Q: The target is an alpha-E domain-containing protein from Clostridia, possibly just one domain of it: MGIITLEKSDHLFWLGRYTERVHTTLKMYLKSSDRMIDSDPNYYAEYCKKIGITNIYGSRENFVKTYPFDESDPNSIISNLNRAYDNAIVMRDYIGTETMAYIQLAIDDIKTAERGDTPLADLMLAIDHILAFWGCVNDLIDDEQIRNIIKLGKGVERIDLYLSLNRCVSDIQKEYRRMKQFLAKSLMRYDESVLYTMDNMLSQYEFDYMNVRNLLRNLFVVSQ

The starting binder is a nanobody: QVQLVESGGGLVQAGGSLRLSCGASGTSPSFIYMGWYRQASGKQRELVASIRSSGRTNYADSVKGRFTISRDNAKNTVYLQMNSLKPEDTAVYYCKAEGYTLLGPIDYWGQGTQVTVSS

In silico complex, binder last:
Amino acid sequence: MGIITLEKSDHLFWLGRYTERVHTTLKMYLKSSDRMIDSDPNYYAEYCKKIGITNIYGSRENFVKTYPFDESDPNSIISNLNRAYDNAIVMRDYIGTETMAYIQLAIDDIKTAERGDTPLADLMLAIDHILAFWGCVNDLIDDEQIRNIIKLGKGVERIDLYLSLNRCVSDIQKEYRRMKQFLAKSLMRYDESVLYTMDNMLSQYEFDYMNVRNLLRNLFVVSQ
Amino acid sequence: QVQLVESGGGLVQAGGSLRLSCGASGTSPSFIYMGWYRQASGKQRELVASIRSSGRTNYADSVKGRFTISRDNAKNTVYLQMNSLKPEDTAVYYCKAEGYTLLGPIDYWGQGTQVTVSS
């Protein structure tokens, strides 16, 4: 019921974007803790490059010790999750207490992991709570527009990350199709010429990933 | 156009108190983060205190126990209560707020207010 304001849609969109950013980067961090990474002391530098963050860590040991937990690092996992929570709090009347609480539980898991003896197990709990958050978005948010603005944020973030991670074309195309469904149901304003161009590029067997990233950034820049 | 406006600065004796406030002029978004930064002459700007929409606060070690940050969400206003002021607290104090557009996070800064603590 009712049209959501532009200001509120921005918070819902970035709630979705930051939650997905945390999910993807945390999964990659945990994958980096596998034995395959122990054989390459410079893999953490490639991780930073792939997710588009400045390498401020100096060593693998410092990266592993600090990246999930350092609230002073604007690119850390906890900092991004705090941003998701900040947007959830602003929008709490629209998403409900249970939906919001799962982000808080994921924050608590990361803090427990920093202090605890089983950090990998505790970080896996954070992933579980992020998945529960999406369950709440799908099942507990009755307003179709609100639900799909959050999901649009997820879709946009996932495409941007997949392009940066150099994922295969079919993965990008699949996420693009999902994102368009969320866009249609979100009733968000967007640049139709940008979407048309993206449709043409992403219908092809191959395309320039940088061009798609630039189009995606401009999709919500409404000209005039 | 959103403009942050600080008030409450001035000259005060060591040991005294000041209360800074900062609010947005015009139509403003709901801010997810508000904070106070300070810059002493010849020094880099540093975080003094911040408060998130969740109510979570963060303080520089040099002001812990003496300064208290708070916000009024209805007024979209942030306050800094500064007690037991020291000459080393002398600086220009800047208000910062973070909001969001669909293009990304955006920072808003005030023009600053001078706090001078005399011995």

How does it sit on the target?

A: With each chain numbered sequentially, the binder's CDR1 meets target E7, H11 and D86, while CDR2 gathers around Y85 and D86. CDR3 lies against target W14, Y18 and their neighbours. All structures and outcomes here are computed from models of the interface rather than measured.

Q: What do the binder substitutions R52->I, R56->K and G104->D do together?

A: R52 and R56 form salt bridges with target D86 and E71 respectively, and G104 grazes W14. Predicted binding is weaker, so the starting design remains the template, the best design so far. The variant has no reliable pose. Losing the D86 bridge may contribute, but the effects cannot be separated.

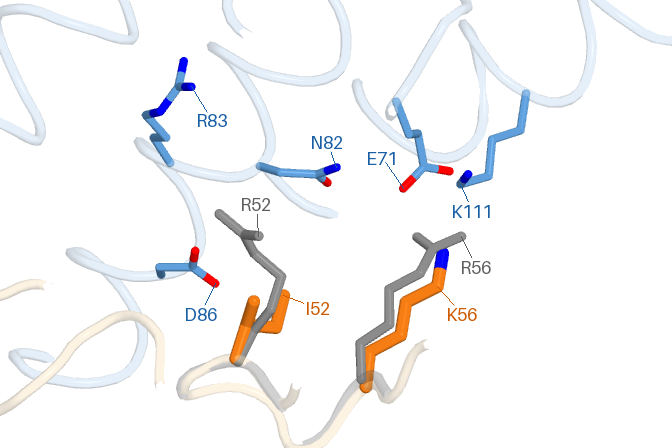
R56->K and R52->I laid onto the earlier pose near target E71 and D86, with old side chains gray, new ones orange and target residues blue. Each close-up shows one of several predicted models, with close polar atoms joined by dashes; the text follows the consensus of the predictions, so the two can differ.

Q: What about I32->Y?

A: I32, in CDR1, rests against target D86. The substitution is predicted to be harmful. The binder's placement becomes uncertain, perhaps because an aromatic ring needs more room than this spot offers.

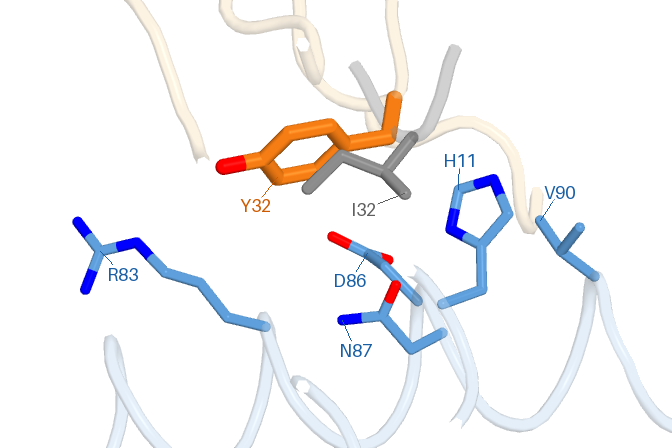
I32->Y near target H11, D86 and V90.

Q: And L102->A?

A: In CDR3, L102 touches target D10, F13, M188 and F220, and its backbone hydrogen-bonds to D10. Predicted binding is stronger, and this becomes the template. Alanine keeps that bond and adds a backbone bond to W14, suggesting that a small side chain lets the loop settle better.

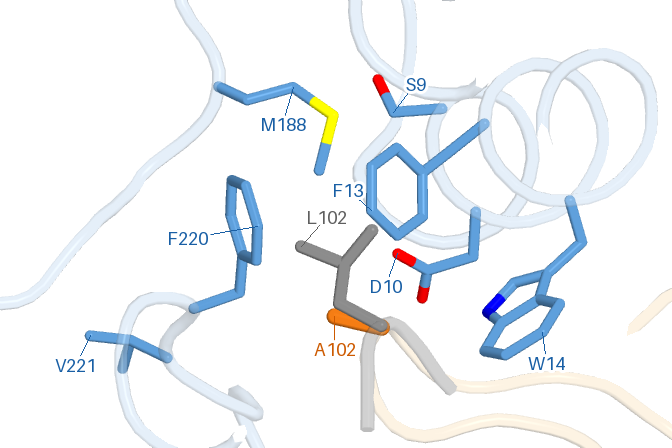
L102->A near target D10, F13, W14 and F220.

Q: How does P29->V fare?

A: P29, in CDR1, leans on target E7. The change is predicted to be harmless but brings no gain, so the template stays. Valine makes the same contact, so the proline ring seems dispensable.

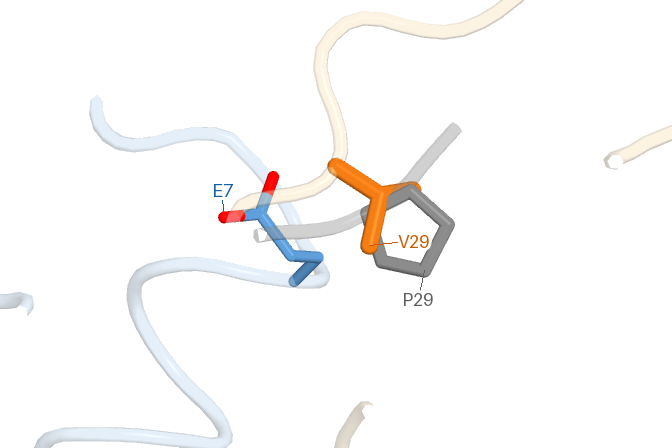
P29->V beside target E7.

Q: What of N58->K, Y100->F and A102->L?

A: N58 has no steady contact. Y100 lies against target H11, W14, Y18 and N87, hydrogen-bonding to Y18, and A102 bonds to D10 and W14. Predicted binding is about the same, and the template stands.

K58 brushes target E71, F100 loses the Y18 bond but reaches R83, and L102 regains hydrophobic contacts while losing the D10 bond. Binder E98 gains a salt bridge to target R83, so gains and losses may cancel.

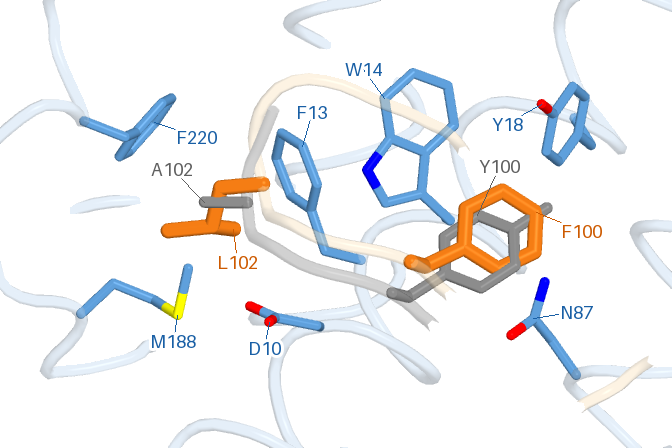
Y100->F and A102->L near target D10, W14, Y18 and F220.

Q: What happens with S54->L?

A: S54, in CDR2, sits against target Y85. Predicted binding is far weaker. No dependable pose emerges, so crowding by the larger leucine is only a guess.

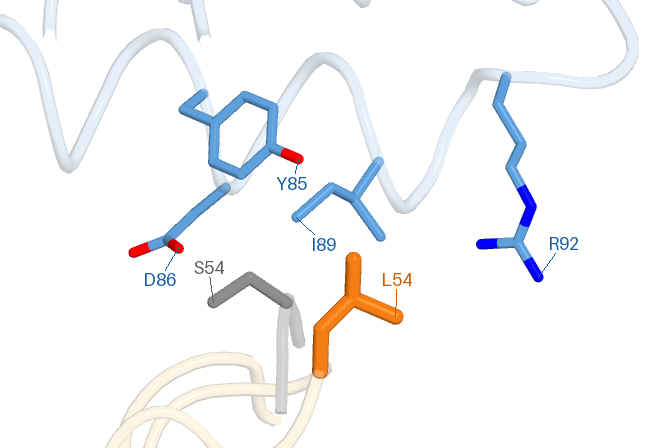
S54->L near target Y85, D86 and I89.

Q: And P29->I, I32->L and S54->G together?

A: P29 touches target E7, I32 touches D86 and N87, and S54 touches Y85. The combination is predicted to be very harmful. The binder cannot be placed with confidence, so contacts do not reveal which substitution is responsible.

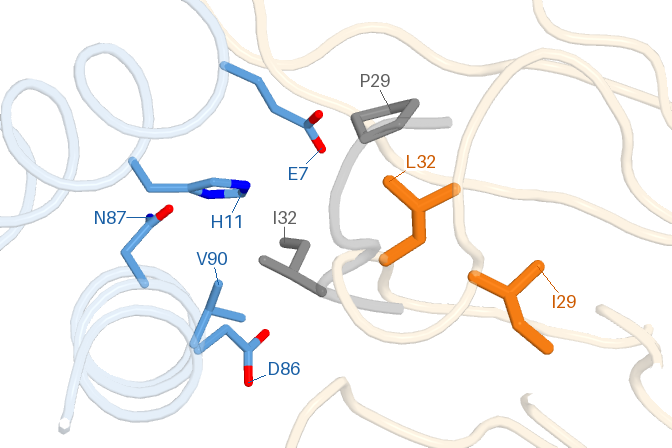
I32->L and P29->I near target E7, D86 and N87.

Q: What does S53->I do?

A: S53, in CDR2, hydrogen-bonds to the backbone of target D86 and touches I89. The substitution is predicted to be helpful and joins the template. Isoleucine lies across D86, I89 and V90, and covering that largely hydrophobic patch probably outweighs the lost bond.

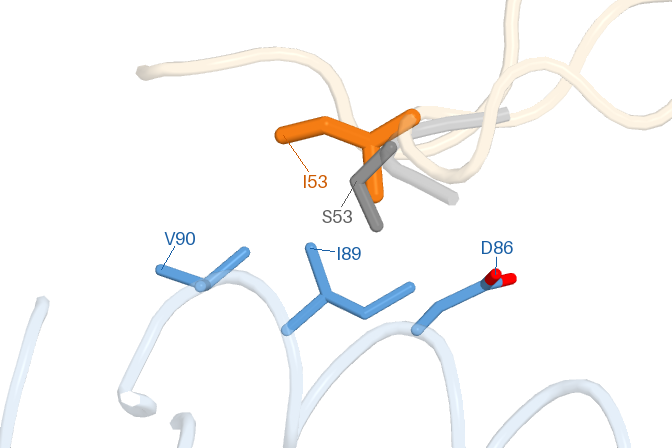
S53->I near target D86, I89 and V90.

Q: How about R52->D?

A: R52 rests on target D86 and pairs with its charge. Predicted binding weakens. Aspartate puts a negative charge beside D86, likely turning attraction into repulsion.

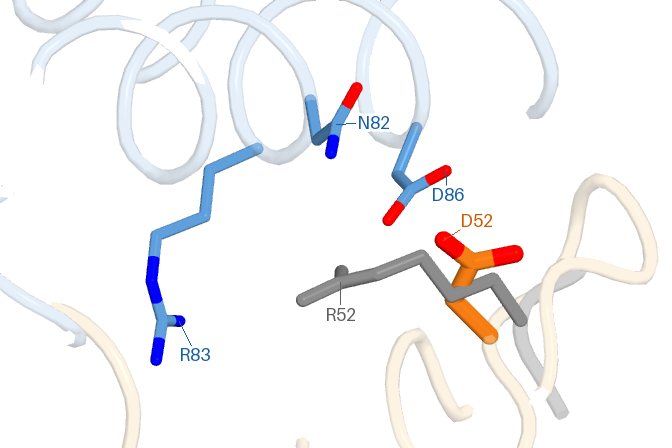
R52->D near target N82, R83 and D86.

Q: And T101->R?

A: T101, in CDR3, hydrogen-bonds through its backbone to target W14. Arginine is predicted to be harmful. That bond survives, and although binder S54 loses touch with target Y85, the local contacts offer no clear explanation.

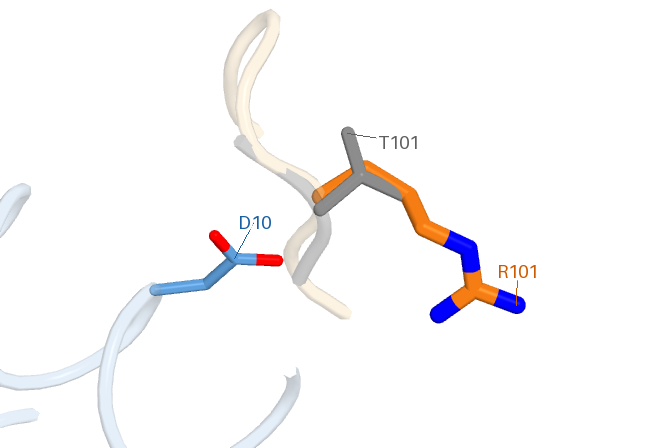
T101->R near target D10.

Q: What comes of L103->R?

A: L103 lies against target V221. The swap is predicted to be harmless, leaving the template as it is. Arginine hydrogen-bonds to target N218 and touches V222, apparently an even trade.

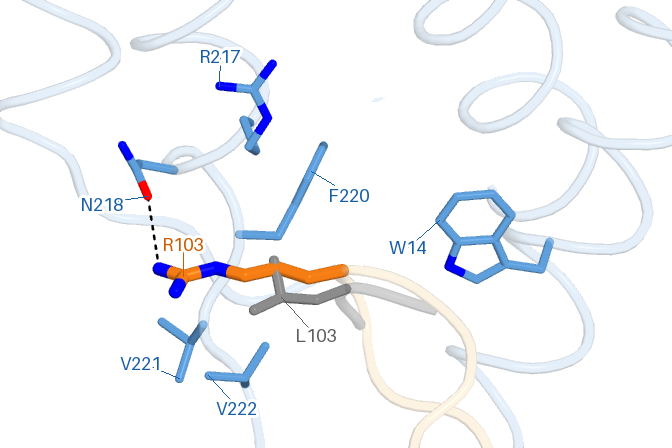
L103->R near target N218, V221 and V222.

Q: What about A102->L alone?

A: A102 makes backbone bonds to target D10 and W14. With leucine, predicted binding is weaker. Both bonds persist and contacts with D10, F13, M188 and F220 return, but binder Y100 loses target N87. The bulk may shift the loop, a cost that the accompanying substitutions may offset in the earlier triple variant.

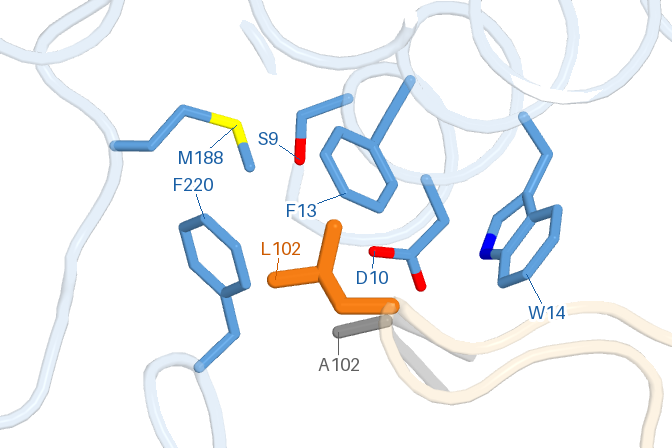
A102->L near target D10, F13, M188 and F220.

Q: And I53->G?

A: I53 covers target D86, I89 and V90. Removing its side chain is predicted to be harmful. Glycine only skims D86 and I89, which supports the idea that this patch rewards hydrophobic cover.

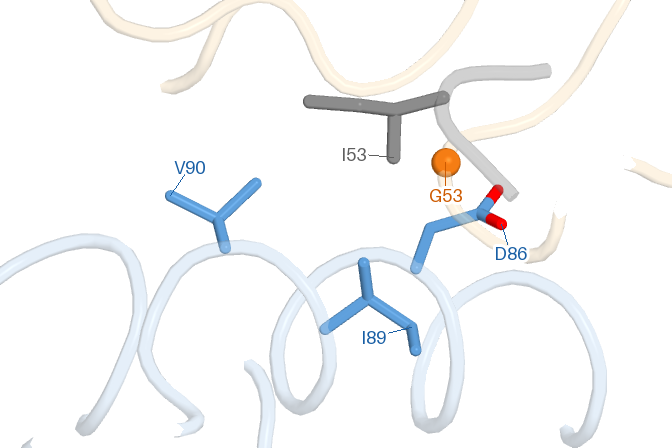
I53->G near target D86, I89 and V90.

Q: How does I32->T fare?

A: I32 still rests on target D86. Predicted binding is far stronger, making this the template. Threonine keeps the contact, while binder E98 gains a salt bridge to target R83 and binder A102 reaches target F220. A smaller, polar side chain plausibly suits the charged neighbour and lets CDR3 seat better.

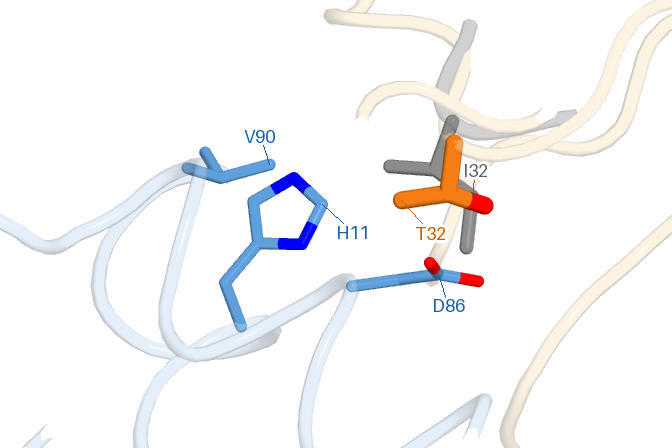
I32->T near target H11, D86 and V90.

Q: What do R52->N, R56->K and L103->D do?

A: R52 touches target N82 and bridges to D86, though it lies near the positive R83. R56 bridges to E71 near K111, and L103 touches V221. The set is predicted to be harmful.

K56 keeps its bridge, but N52 touches D86 without pairing charges, D103 makes only glancing contacts, and binder E98 loses its bridge. The lost charge pairs are a plausible cause, though no substitution is isolated.

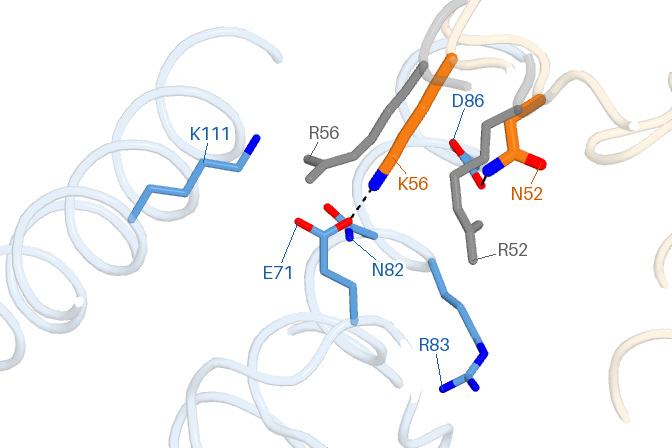
R52->N and R56->K near target E71, R83 and D86.

Q: And S54->E, Y100->P and I106->A?

A: S54 touches target Y85, Y100 meets H11, W14, Y18 and N87, and I106 has no lasting contact. Predicted binding is much weaker.

E54 touches target I89 but brings negative charge near D86. P100 meets D10, H11 and W14 but gives up Y18 and N87, and A106 stays clear. Binder A102 also loses its W14 bond. Repulsion and the missing aromatic ring could both contribute.

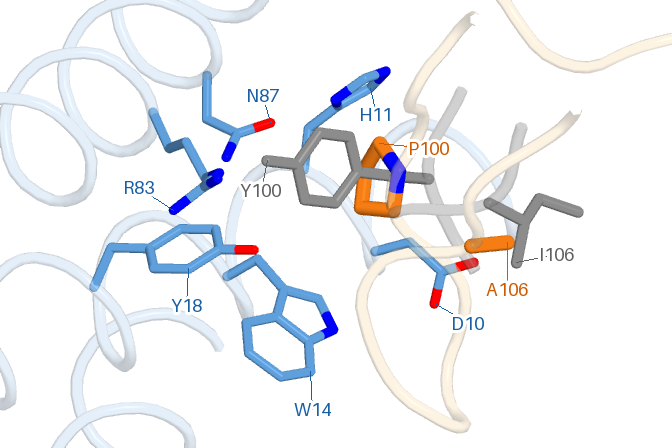
Y100->P and I106->A near target H11, W14, Y18 and N87.

Q: What about S28->G, S30->T and Y100->W?

A: S28 has no steady partner, S30 touches target V90 and makes a backbone bond to E7, and Y100 sits as before. Together the substitutions are predicted to be helpful, and all enter the template.

G28 remains out of contact, T30 adds a hydrogen bond to E7, and W100 keeps tyrosine's neighbours while reaching R83. The broader ring or the added bond may help, but neither can be credited alone.

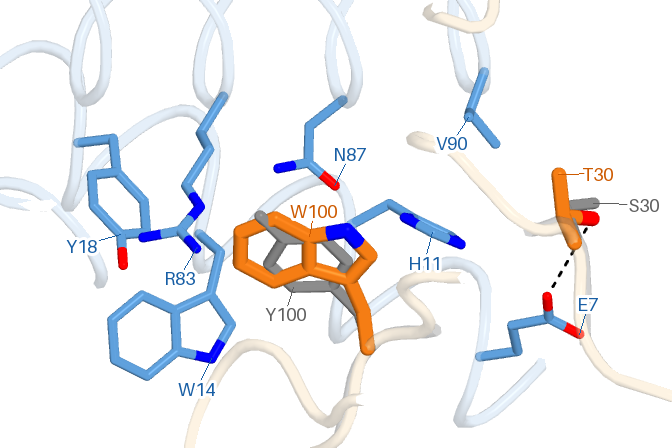
Y100->W and S30->T near target E7, W14, Y18 and R83.

Q: Which design is best overall?

A: The one carrying S28->G, S30->T, I32->T, S53->I, Y100->W and L102->A. Its predicted binding is far stronger than the starting design's, and its interface is modelled with confidence: QVQLVESGGGLVQAGGSLRLSCGASGTGPTFTYMGWYRQASGKQRELVASIRISGRTNYADSVKGRFTISRDNAKNTVYLQMNSLKPEDTAVYYCKAEGWTALGPIDYWGQGTQVTVSS

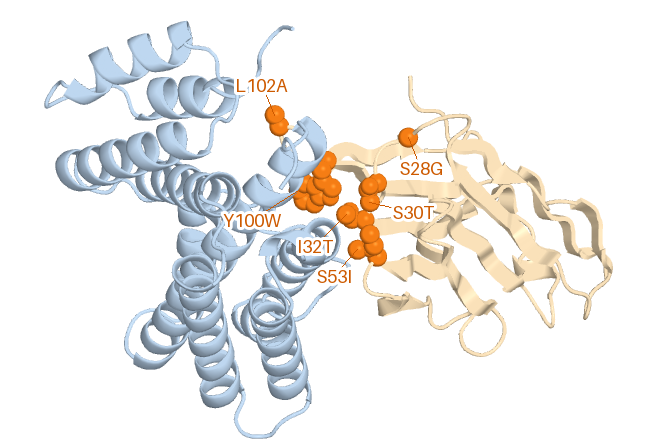
The final complex, with the target pale blue, the binder pale orange and side chains that differ from the start as orange spheres.

Q: What does this target want from a binder?

A: Around target D86, the predictions favor a positive arginine at binder position 52, a small polar threonine at 32, and a hydrophobic isoleucine at 53 reaching target I89. They also favor keeping serine at 54 against target Y85, since every variant replacing it, alone or in combination, fares far worse.

In CDR3 they favor an aromatic ring at 100 against target W14 and Y18, followed by threonine at 101 and alanine at 102, whose backbones supply hydrogen bonds. Binder T30 and E98 add polar links to target E7 and R83 respectively, while positions 29 and 103 tolerate some change.

The predictions argue against bulk at 32, 54 and 102, glycine at 53 and arginine at 101. They also disfavor an acidic side chain facing target D86 from position 52, and possibly from 54.